The target is a SUKH-3 immunity protein from Bacillales.

Target sequence: MDKFSKETVRILTESGWYSGRRSDITRTSDFLQSKGYQLFPCVADVISEFGGIKYSFTRPNGDKDSFYINPEEAYGDYYEKEDFEEIEMRVNESLIAIGQARDDNMMMFMSESGKIFGEMGYYLVKFGDDIYEALDTLCLVLPGEEIE

Starting nanobody, numbered sequentially rather than by an antibody scheme: QVQLVESGGGLVQAGGSLRLSCAVSGRTKLINNMGWFRQAPGKEREFVATIDWSDGSTLYADSVKGRFTISRDTAKNMVFLQMNSLKIEDTALYYCAVGHPKNRGLFTDPRFVRYWGQGTQVTVSS

Folding the sequences together gives this model.
């Protein structure tokens, strides 16, 4: 619990998370391997603890917002590994999509070192140096750090 | 993975018309919202028009509303911009664009465009 703000704990708990949560990652791992990935240990940990978590809300200005962690849903039938090579070059790390953010308008990635990024076209933002910081950023509706 | 090729630009007198075309190739599954932006010399690239690929709904910049019409041919993977009643202020390099899916309103910001064409020049003379 020390890793999250009180509000983030409330949101994640209402969305089905609990401390010590672990889920079977076999289906998601097989899916990512079928897309040509070798799973990062940090991604395996995130899917195990947070896989299937989804939160939707309305911002004070009336805009819809949301995030979810589900690589299968994020990739869908649309995206392949090579679609993100340009942003991998910009952050100089390999990336795996772990979900979507900002009402499904933003792809959400985890790097091999565990950093969390959001990408929408050319716009690229870092949500945190690990999933705990990133979920706090998303739940508290903080802007993140724009990259380049 | 997606390539966009514009055509139909040229020199036209004020009050005239032009029709721009954009052909899309590559991974066409990535076509969700398409649109047109333009850039005049010394100015930033600005939104002109967008069309939702699936339902055909449109959005226009106020400066072109009523004069420009965006349309699409989903069978041929093409988007068009019919430009009528052209003004000298419409002179610009016109770019075809594909944006990240879903929210057409977000597509009006050029930072949220995923793929750009090379542009086609439109020059309106008096």
């Amino acid at each position: 619990m020390d890793k999250f703000s009180k509000e983030t704990v409330r949101i994640l708990t209402e969305s089905g998370w609990y401390s010590g949560r672990r889920s079977d990652i076999t289906r998601t791992s097989d899916f990512l391997q079928s897309k040509g990935y070798q799973l990062f240990p940090c991604v395996a940990d995130v899917i195990s603890e947070f896989g299937g978590i989804k939160y939707s809300f309305t911002r004070p200005n009336g805009d819809k917002d949301s995030f979810y962690i589900n690589p299968e849903e994020a990739y869908g039938d649309y995206y392949e590994k090579e679609d993100f090579e340009e942003i991998e070059m910009r952050v100089n790390e390999s990336l795996i999509a772990i979900g979507q953010a900002r009402d499904d308008n933003m792809m959400m990635f985890m790097s091999e070192s565990g950093k969390i990024f959001g990408e929408m076209g050319y716009y690229l933002v870092k949500f945190g140096d690990d999933i705990y910081e990133a979920l706090d950023t998303l739940c508290l509706v903080l802007p993140g750090e724009e990259i380049e | 993975q997606v390539q966009l090729v514009e055509s139909g630009g040229g020199l036209v007198q004020a009050g005239g018309s032009l029709r721009l075309s954009c052909a899309v190739s590559g991974r066409t599954k990535l076509i969700n919202n398409m649109g047109w932006f333009r850039q005049a010399p010394g100015k930033e690239r600005e939104f002109v028009a967008t069309i939702d690929w699936s339902d055909g709904s449109t959005l226009y910049a106020d400066s072109v509303k009523g004069r420009f019409t965006i349309s699409r041919d989903t069978a041929k993977n093409m988007v068009f911009l019919q430009m009528n009643s052209l003004k000298i202020e419409d002179t610009a390099l016109y770019y075809c664009a594909v944006g990240h899916p879903k929210n057409r309103g977000l597509f009006t910001d050029p930072r949220f465009v995923r793929y750009w064409g090379q542009g086609t020049q439109v020059t309106v003379s008096s």

All structures and binding effects here are computed, not measured.

## Candidate 1: F112Q

The binder's F112, in CDR3, rests against target strand residues M120 and Y123. In the presence of F112Q, predicted binding appears greatly diminished. The model cannot place the variant reliably. A polar amide is probably a poor substitute for a ring on this hydrophobic patch.

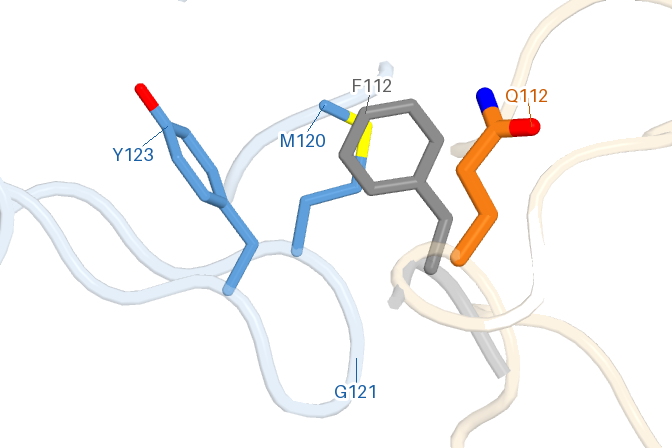
F112Q overlaid on the earlier pose, with the old side chain gray, the new one orange and target M120, G121 and Y123 blue. Here and below, any dashes link polar atoms that lie close in one sampled model; the discussion ignores those that don't recur across predictions.

## Candidate 2: L30M

The binder's L30, in CDR1, lies against target loop residues Y78 and Y79. L30M has an essentially neutral influence on predicted binding. Methionine touches both tyrosines, so one flexible hydrophobic chain seems to serve as well as another. The reference keeps leucine.

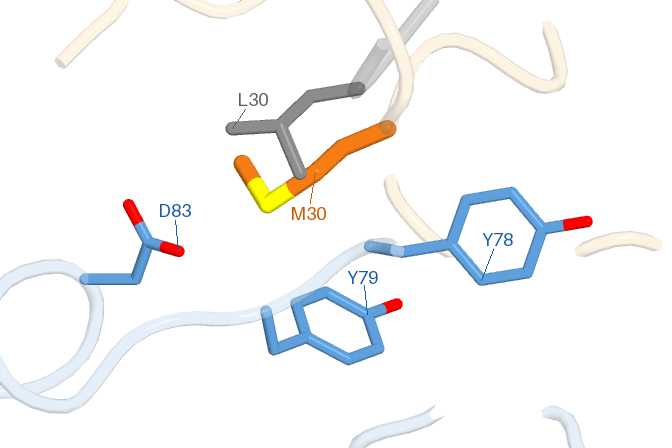
L30M beside target Y78, Y79 and D83.

## Candidate 3: R27N/F112M/V113T

In CDR1, R27 hydrogen-bonds to the target's Y78 backbone, touches E80 and forms a salt bridge with D83. In CDR3, F112 covers target M120 and Y123, while V113 pairs backbone to backbone with Y122.

Here's what the trio does: it sharply lowers predicted affinity. No dependable complex emerges. Losing the charge or the ring could be responsible, but the changes cannot be separated.

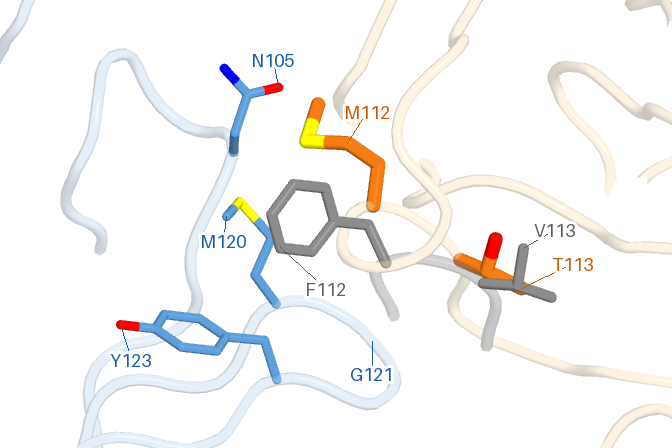
F112M and V113T near target N105, M120, G121 and Y123.

## Candidate 4: N103D

The backbone of the binder's N103, in CDR3, hydrogen-bonds to target N105. With N103D, modelled binding appears much weaker, and the binder's placement becomes uncertain. Aspartate could make the same backbone bond, so the trouble may be its negative charge near the target's D103 and D104.

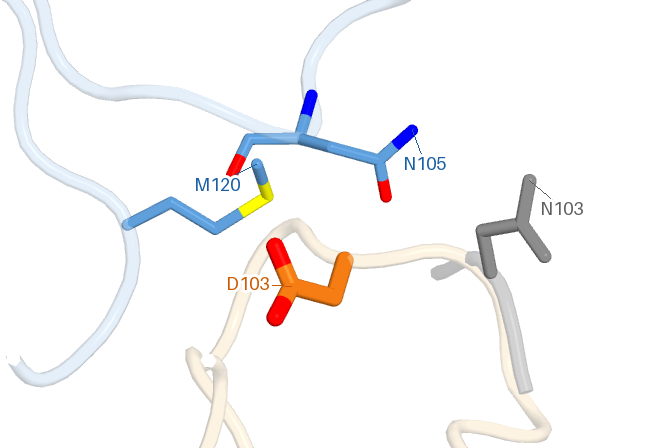
N103D overlaid on the earlier pose, with target N105 and M120.

## Candidate 5: R114V

R114, in CDR3, forms a salt bridge with target E119. R114V strongly disfavors binding in the model, which finds no convincing arrangement. Short, uncharged valine cannot pair with the glutamate, a likely cause of the loss.

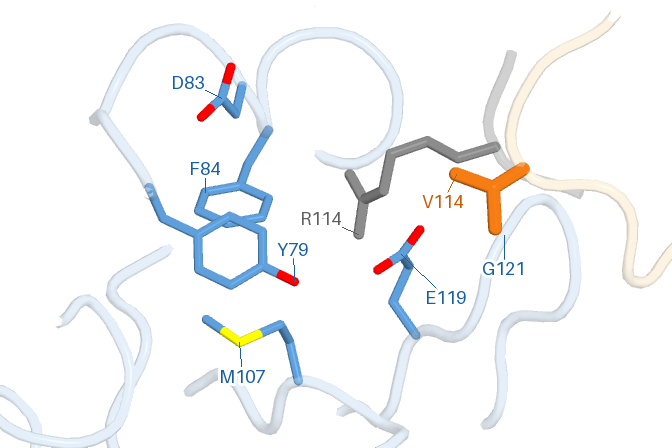
R114V among target Y79, D83, F84, M107, E119 and G121.

## Candidate 6: K29W

K29, in CDR1, only grazes target D77 and Y78. K29W cuts predicted affinity steeply and leaves the binding geometry unresolved. Such light contacts explain little, though tryptophan may crowd the loop and removes a positive charge near D77.

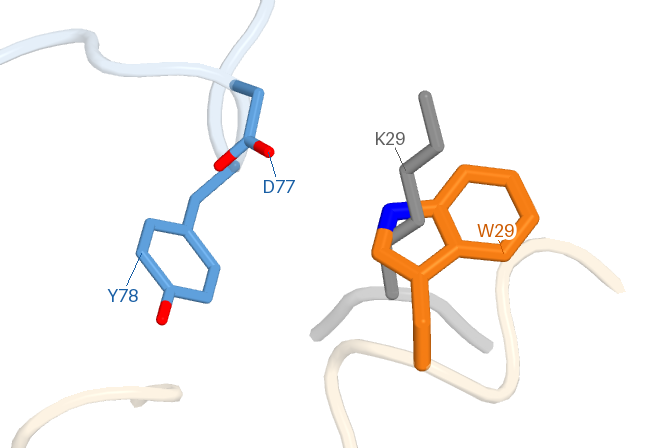
K29W beside target D77 and Y78.

## Candidate 7: R27W/V113H/R114K/Y115K

The binder's R27 and R114 form salt bridges with target D83 and E119, respectively. V113 bonds to the target's Y122 backbone, and Y115 brushes D83.

With these four changes, predicted binding appears greatly reduced, and no trustworthy pose results. Tryptophan cannot keep the D83 bridge, but any of the four could contribute. The reference is still the starting nanobody.

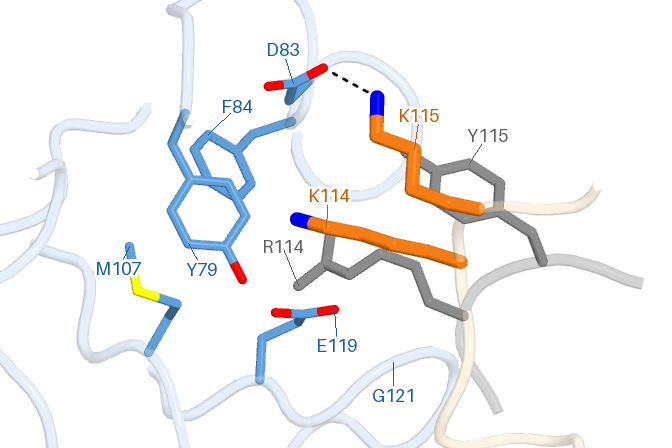
R114K and Y115K near target Y79, D83, F84, M107, E119 and G121.

## Candidate 8: R27K/N32R/N103G/G105L

R27 engages target Y78, E80 and D83, and the N103 backbone bonds to target N105. The binder's N32 (CDR1) and G105 (CDR3) have no lasting target contact.

This combination favors predicted binding and becomes the reference. K27 keeps the Y78 backbone bond and D83 salt bridge but leaves E80. R32, G103 and L105 make no steady contact, so the contacts do not explain the gain. A change in loop shape is possible. Glycine's presence in an improved design also fits the idea that N103D suffers from added charge rather than from losing asparagine.

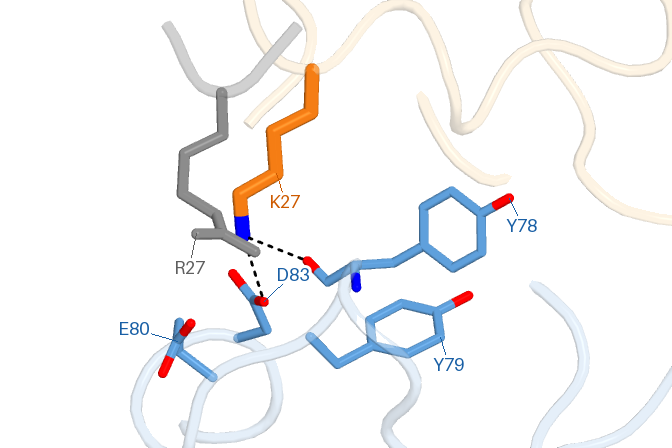
R27K with target Y78, Y79, E80 and D83.

## Candidate 9: P101G

In the new reference, CDR3's P101 sits against target N105 and M120. P101G lowers predicted affinity. Glycine only skims target D104 and N105, and the binder's K29 loses a salt bridge with D77. Proline probably supplies both contact surface and loop rigidity, so it stays.

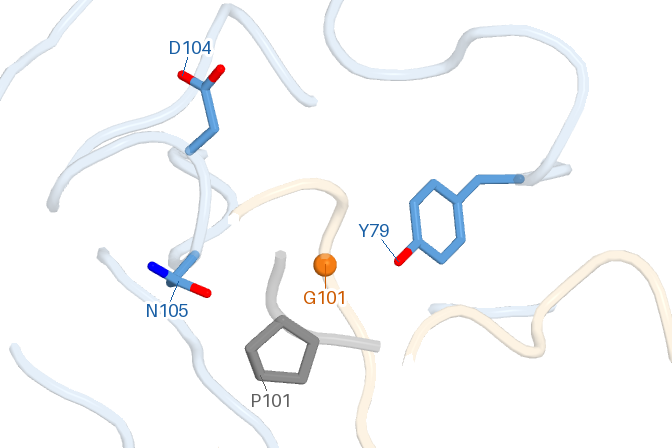
P101G near target Y79, D104 and N105, with the old binder overlaid on the new pose.

## Candidate 10: F112A

The binder's F112 still lies on target M120 and Y123. In the presence of F112A, modelled binding appears diminished. Alanine touches target N105 instead, and K29 loses its bridge to D77. The binder's H100 gains contacts with target Y79 and M107, and K102 bonds to target Y68. These suggest a shifted pose that only partly compensates for the missing ring.

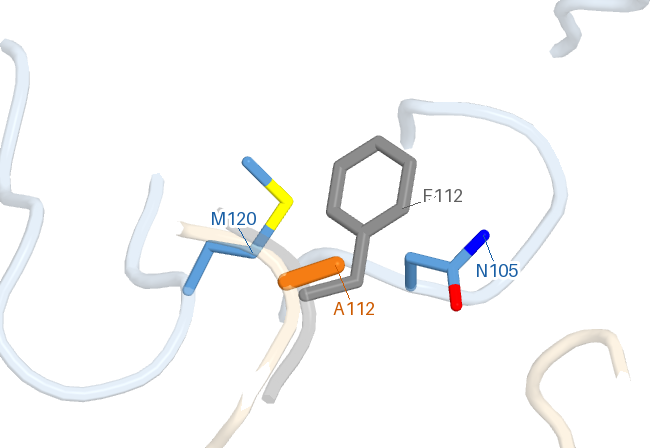
F112A near target N105 and M120, with the old binder overlaid on the new pose.

## Candidate 11: F112V

This change puts a branched side chain where the ring meets target M120 and Y123. F112V heavily disfavors predicted binding. Valine keeps M120 but misses Y123, and the binder's K27 loses its bond to the target's Y78 backbone. Hydrophobicity alone seems insufficient. Size is not the whole explanation either, since the smaller alanine costs less.

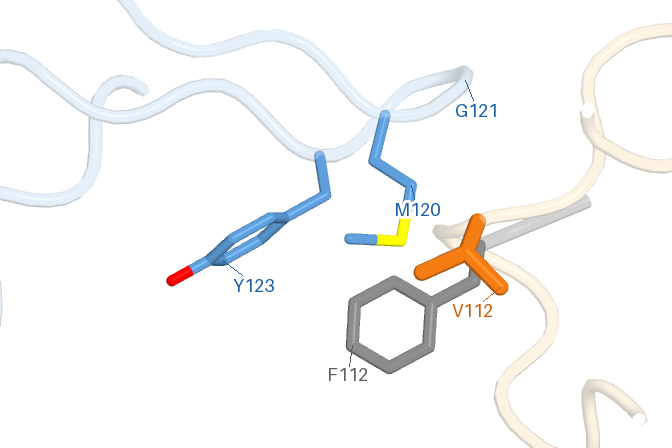
F112V beside target M120, G121 and Y123.

## Candidate 12: L30Y

The binder's L30 contacts target Y78 and Y79. L30Y raises predicted affinity and is carried forward. Tyrosine gives up Y79, lies against D77 and Y78, and hydrogen-bonds to D77. The binder's H100 also gains bonds to target Y79 and the D104 backbone, as does K102 to the E73 backbone. A ring with a hydroxyl seems to suit this aromatic, acidic loop, offering a polar bond that leucine and methionine cannot.

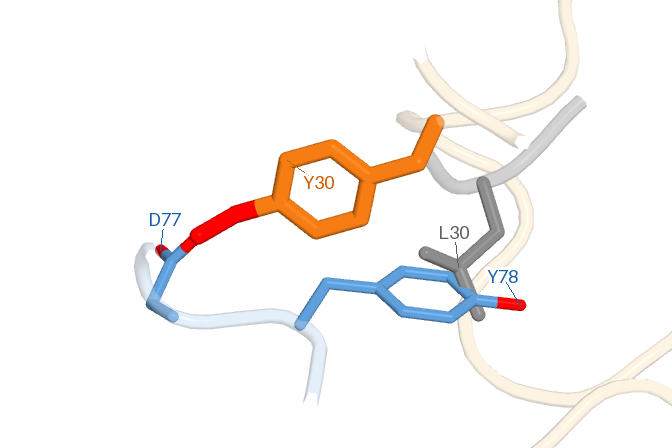
L30Y beside target D77 and Y78, with the old binder overlaid on the new pose.

## Candidate 13: F112S

Serine replaces the binder's ring against target M120 and Y123. With F112S, predicted binding appears far weaker. Serine touches only M120. The binder's H100, K102 and R114 also lose contacts with target D104, Q100 and Y79, respectively. As with valine, failing to reach Y123 is a plausible cause, and phenylalanine stays.

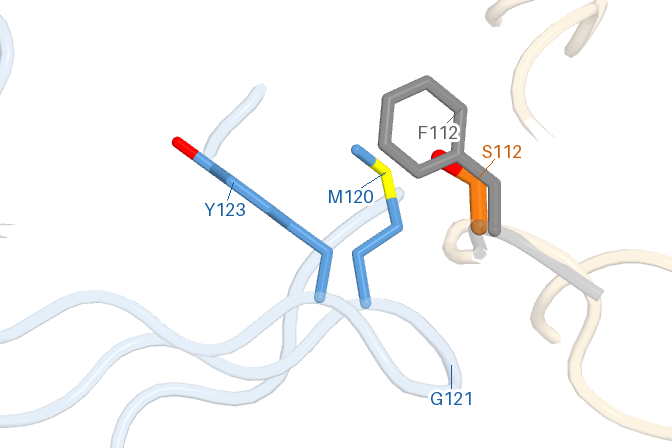
F112S beside target M120, G121 and Y123.

## Candidate 14: H100D/R104K/R111K

All three positions lie in CDR3. H100 bonds to target Y79 and the D104 backbone and touches N105, to which the R104 backbone also bonds. R111 pairs with the target's Y122 and Y123 backbone, rests on Y123 and forms a salt bridge with E146.

Together the changes favor predicted binding and give the next reference. Both lysines preserve the arginines' contacts, while D100 touches target M120 and bonds to the G121 backbone. The binder's K102, G103 and R114 lose contacts with target Q100, D104 and Y79, respectively. CDR3 may sit better overall, but no single change can be credited.

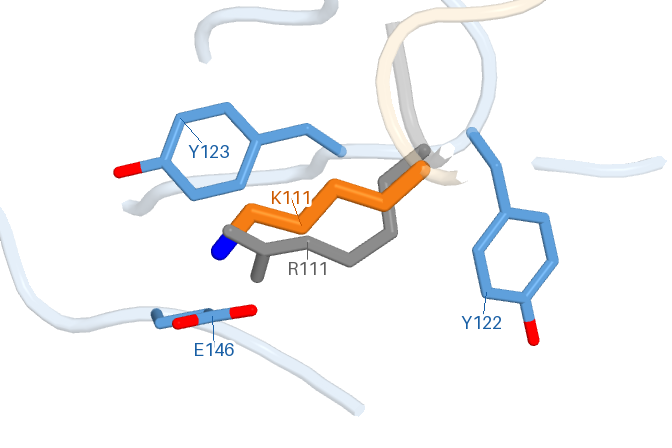
R111K with target Y122, Y123 and E146.

## Candidate 15: F107L

F107, in CDR3, has no persistent target contact. F107L raises predicted affinity and is kept, although leucine has none either. The binder's K29 gains contact with target Y78, while D100 loses M120 and L105 loses a backbone bond to target N105. These shifts do not clearly explain the gain, which may come indirectly through loop shape.

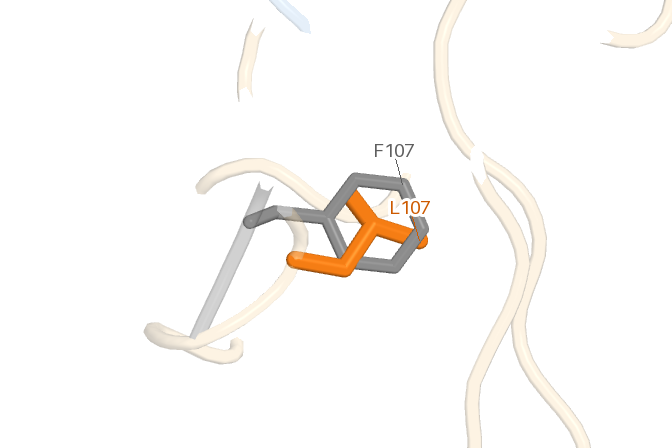
F107L, with no target residue close enough to be drawn.

## What the predictions favor

Candidate 15 is the best design overall, with a confidently modelled interface and far better predicted binding than the start. It carries R27K/L30Y/N32R/H100D/N103G/R104K/G105L/F107L/R111K.

Final sequence: QVQLVESGGGLVQAGGSLRLSCAVSGKTKYIRNMGWFRQAPGKEREFVATIDWSDGSTLYADSVKGRFTISRDTAKNMVFLQMNSLKIEDTALYYCAVGDPKGKLLLTDPKFVRYWGQGTQVTVSS

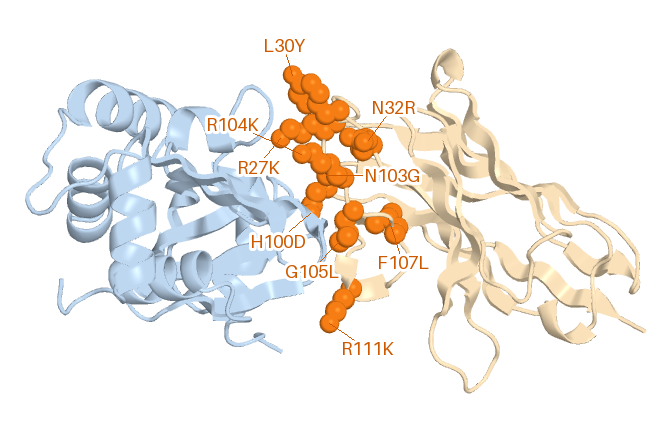
The final complex, with the target pale blue, the binder pale orange and side chains that differ from the start as orange spheres.

In CDR3, the predictions favor phenylalanine at 112 over target M120 and Y123, flanked by backbone bonds from binder positions 111 and 113 to the target's Y122–Y123 segment. In the final model, the binder's P101 lies on target Y78 and Y79, L105 touches M120, and D100 bonds to the G121 backbone. In CDR1, tyrosine at 30 suits target D77 and Y78.

Positive side chains meet the surrounding acids: binder K27 with target D83, K29 with D77, K104 with D103, K111 with E146 and R114 with E119. Arginine and lysine both make the bridges at 27 and 111.

The predictions argue against small or polar replacements for the binder's F112, glycine at 101, aspartate at 103, tryptophan at 29 and valine at 114.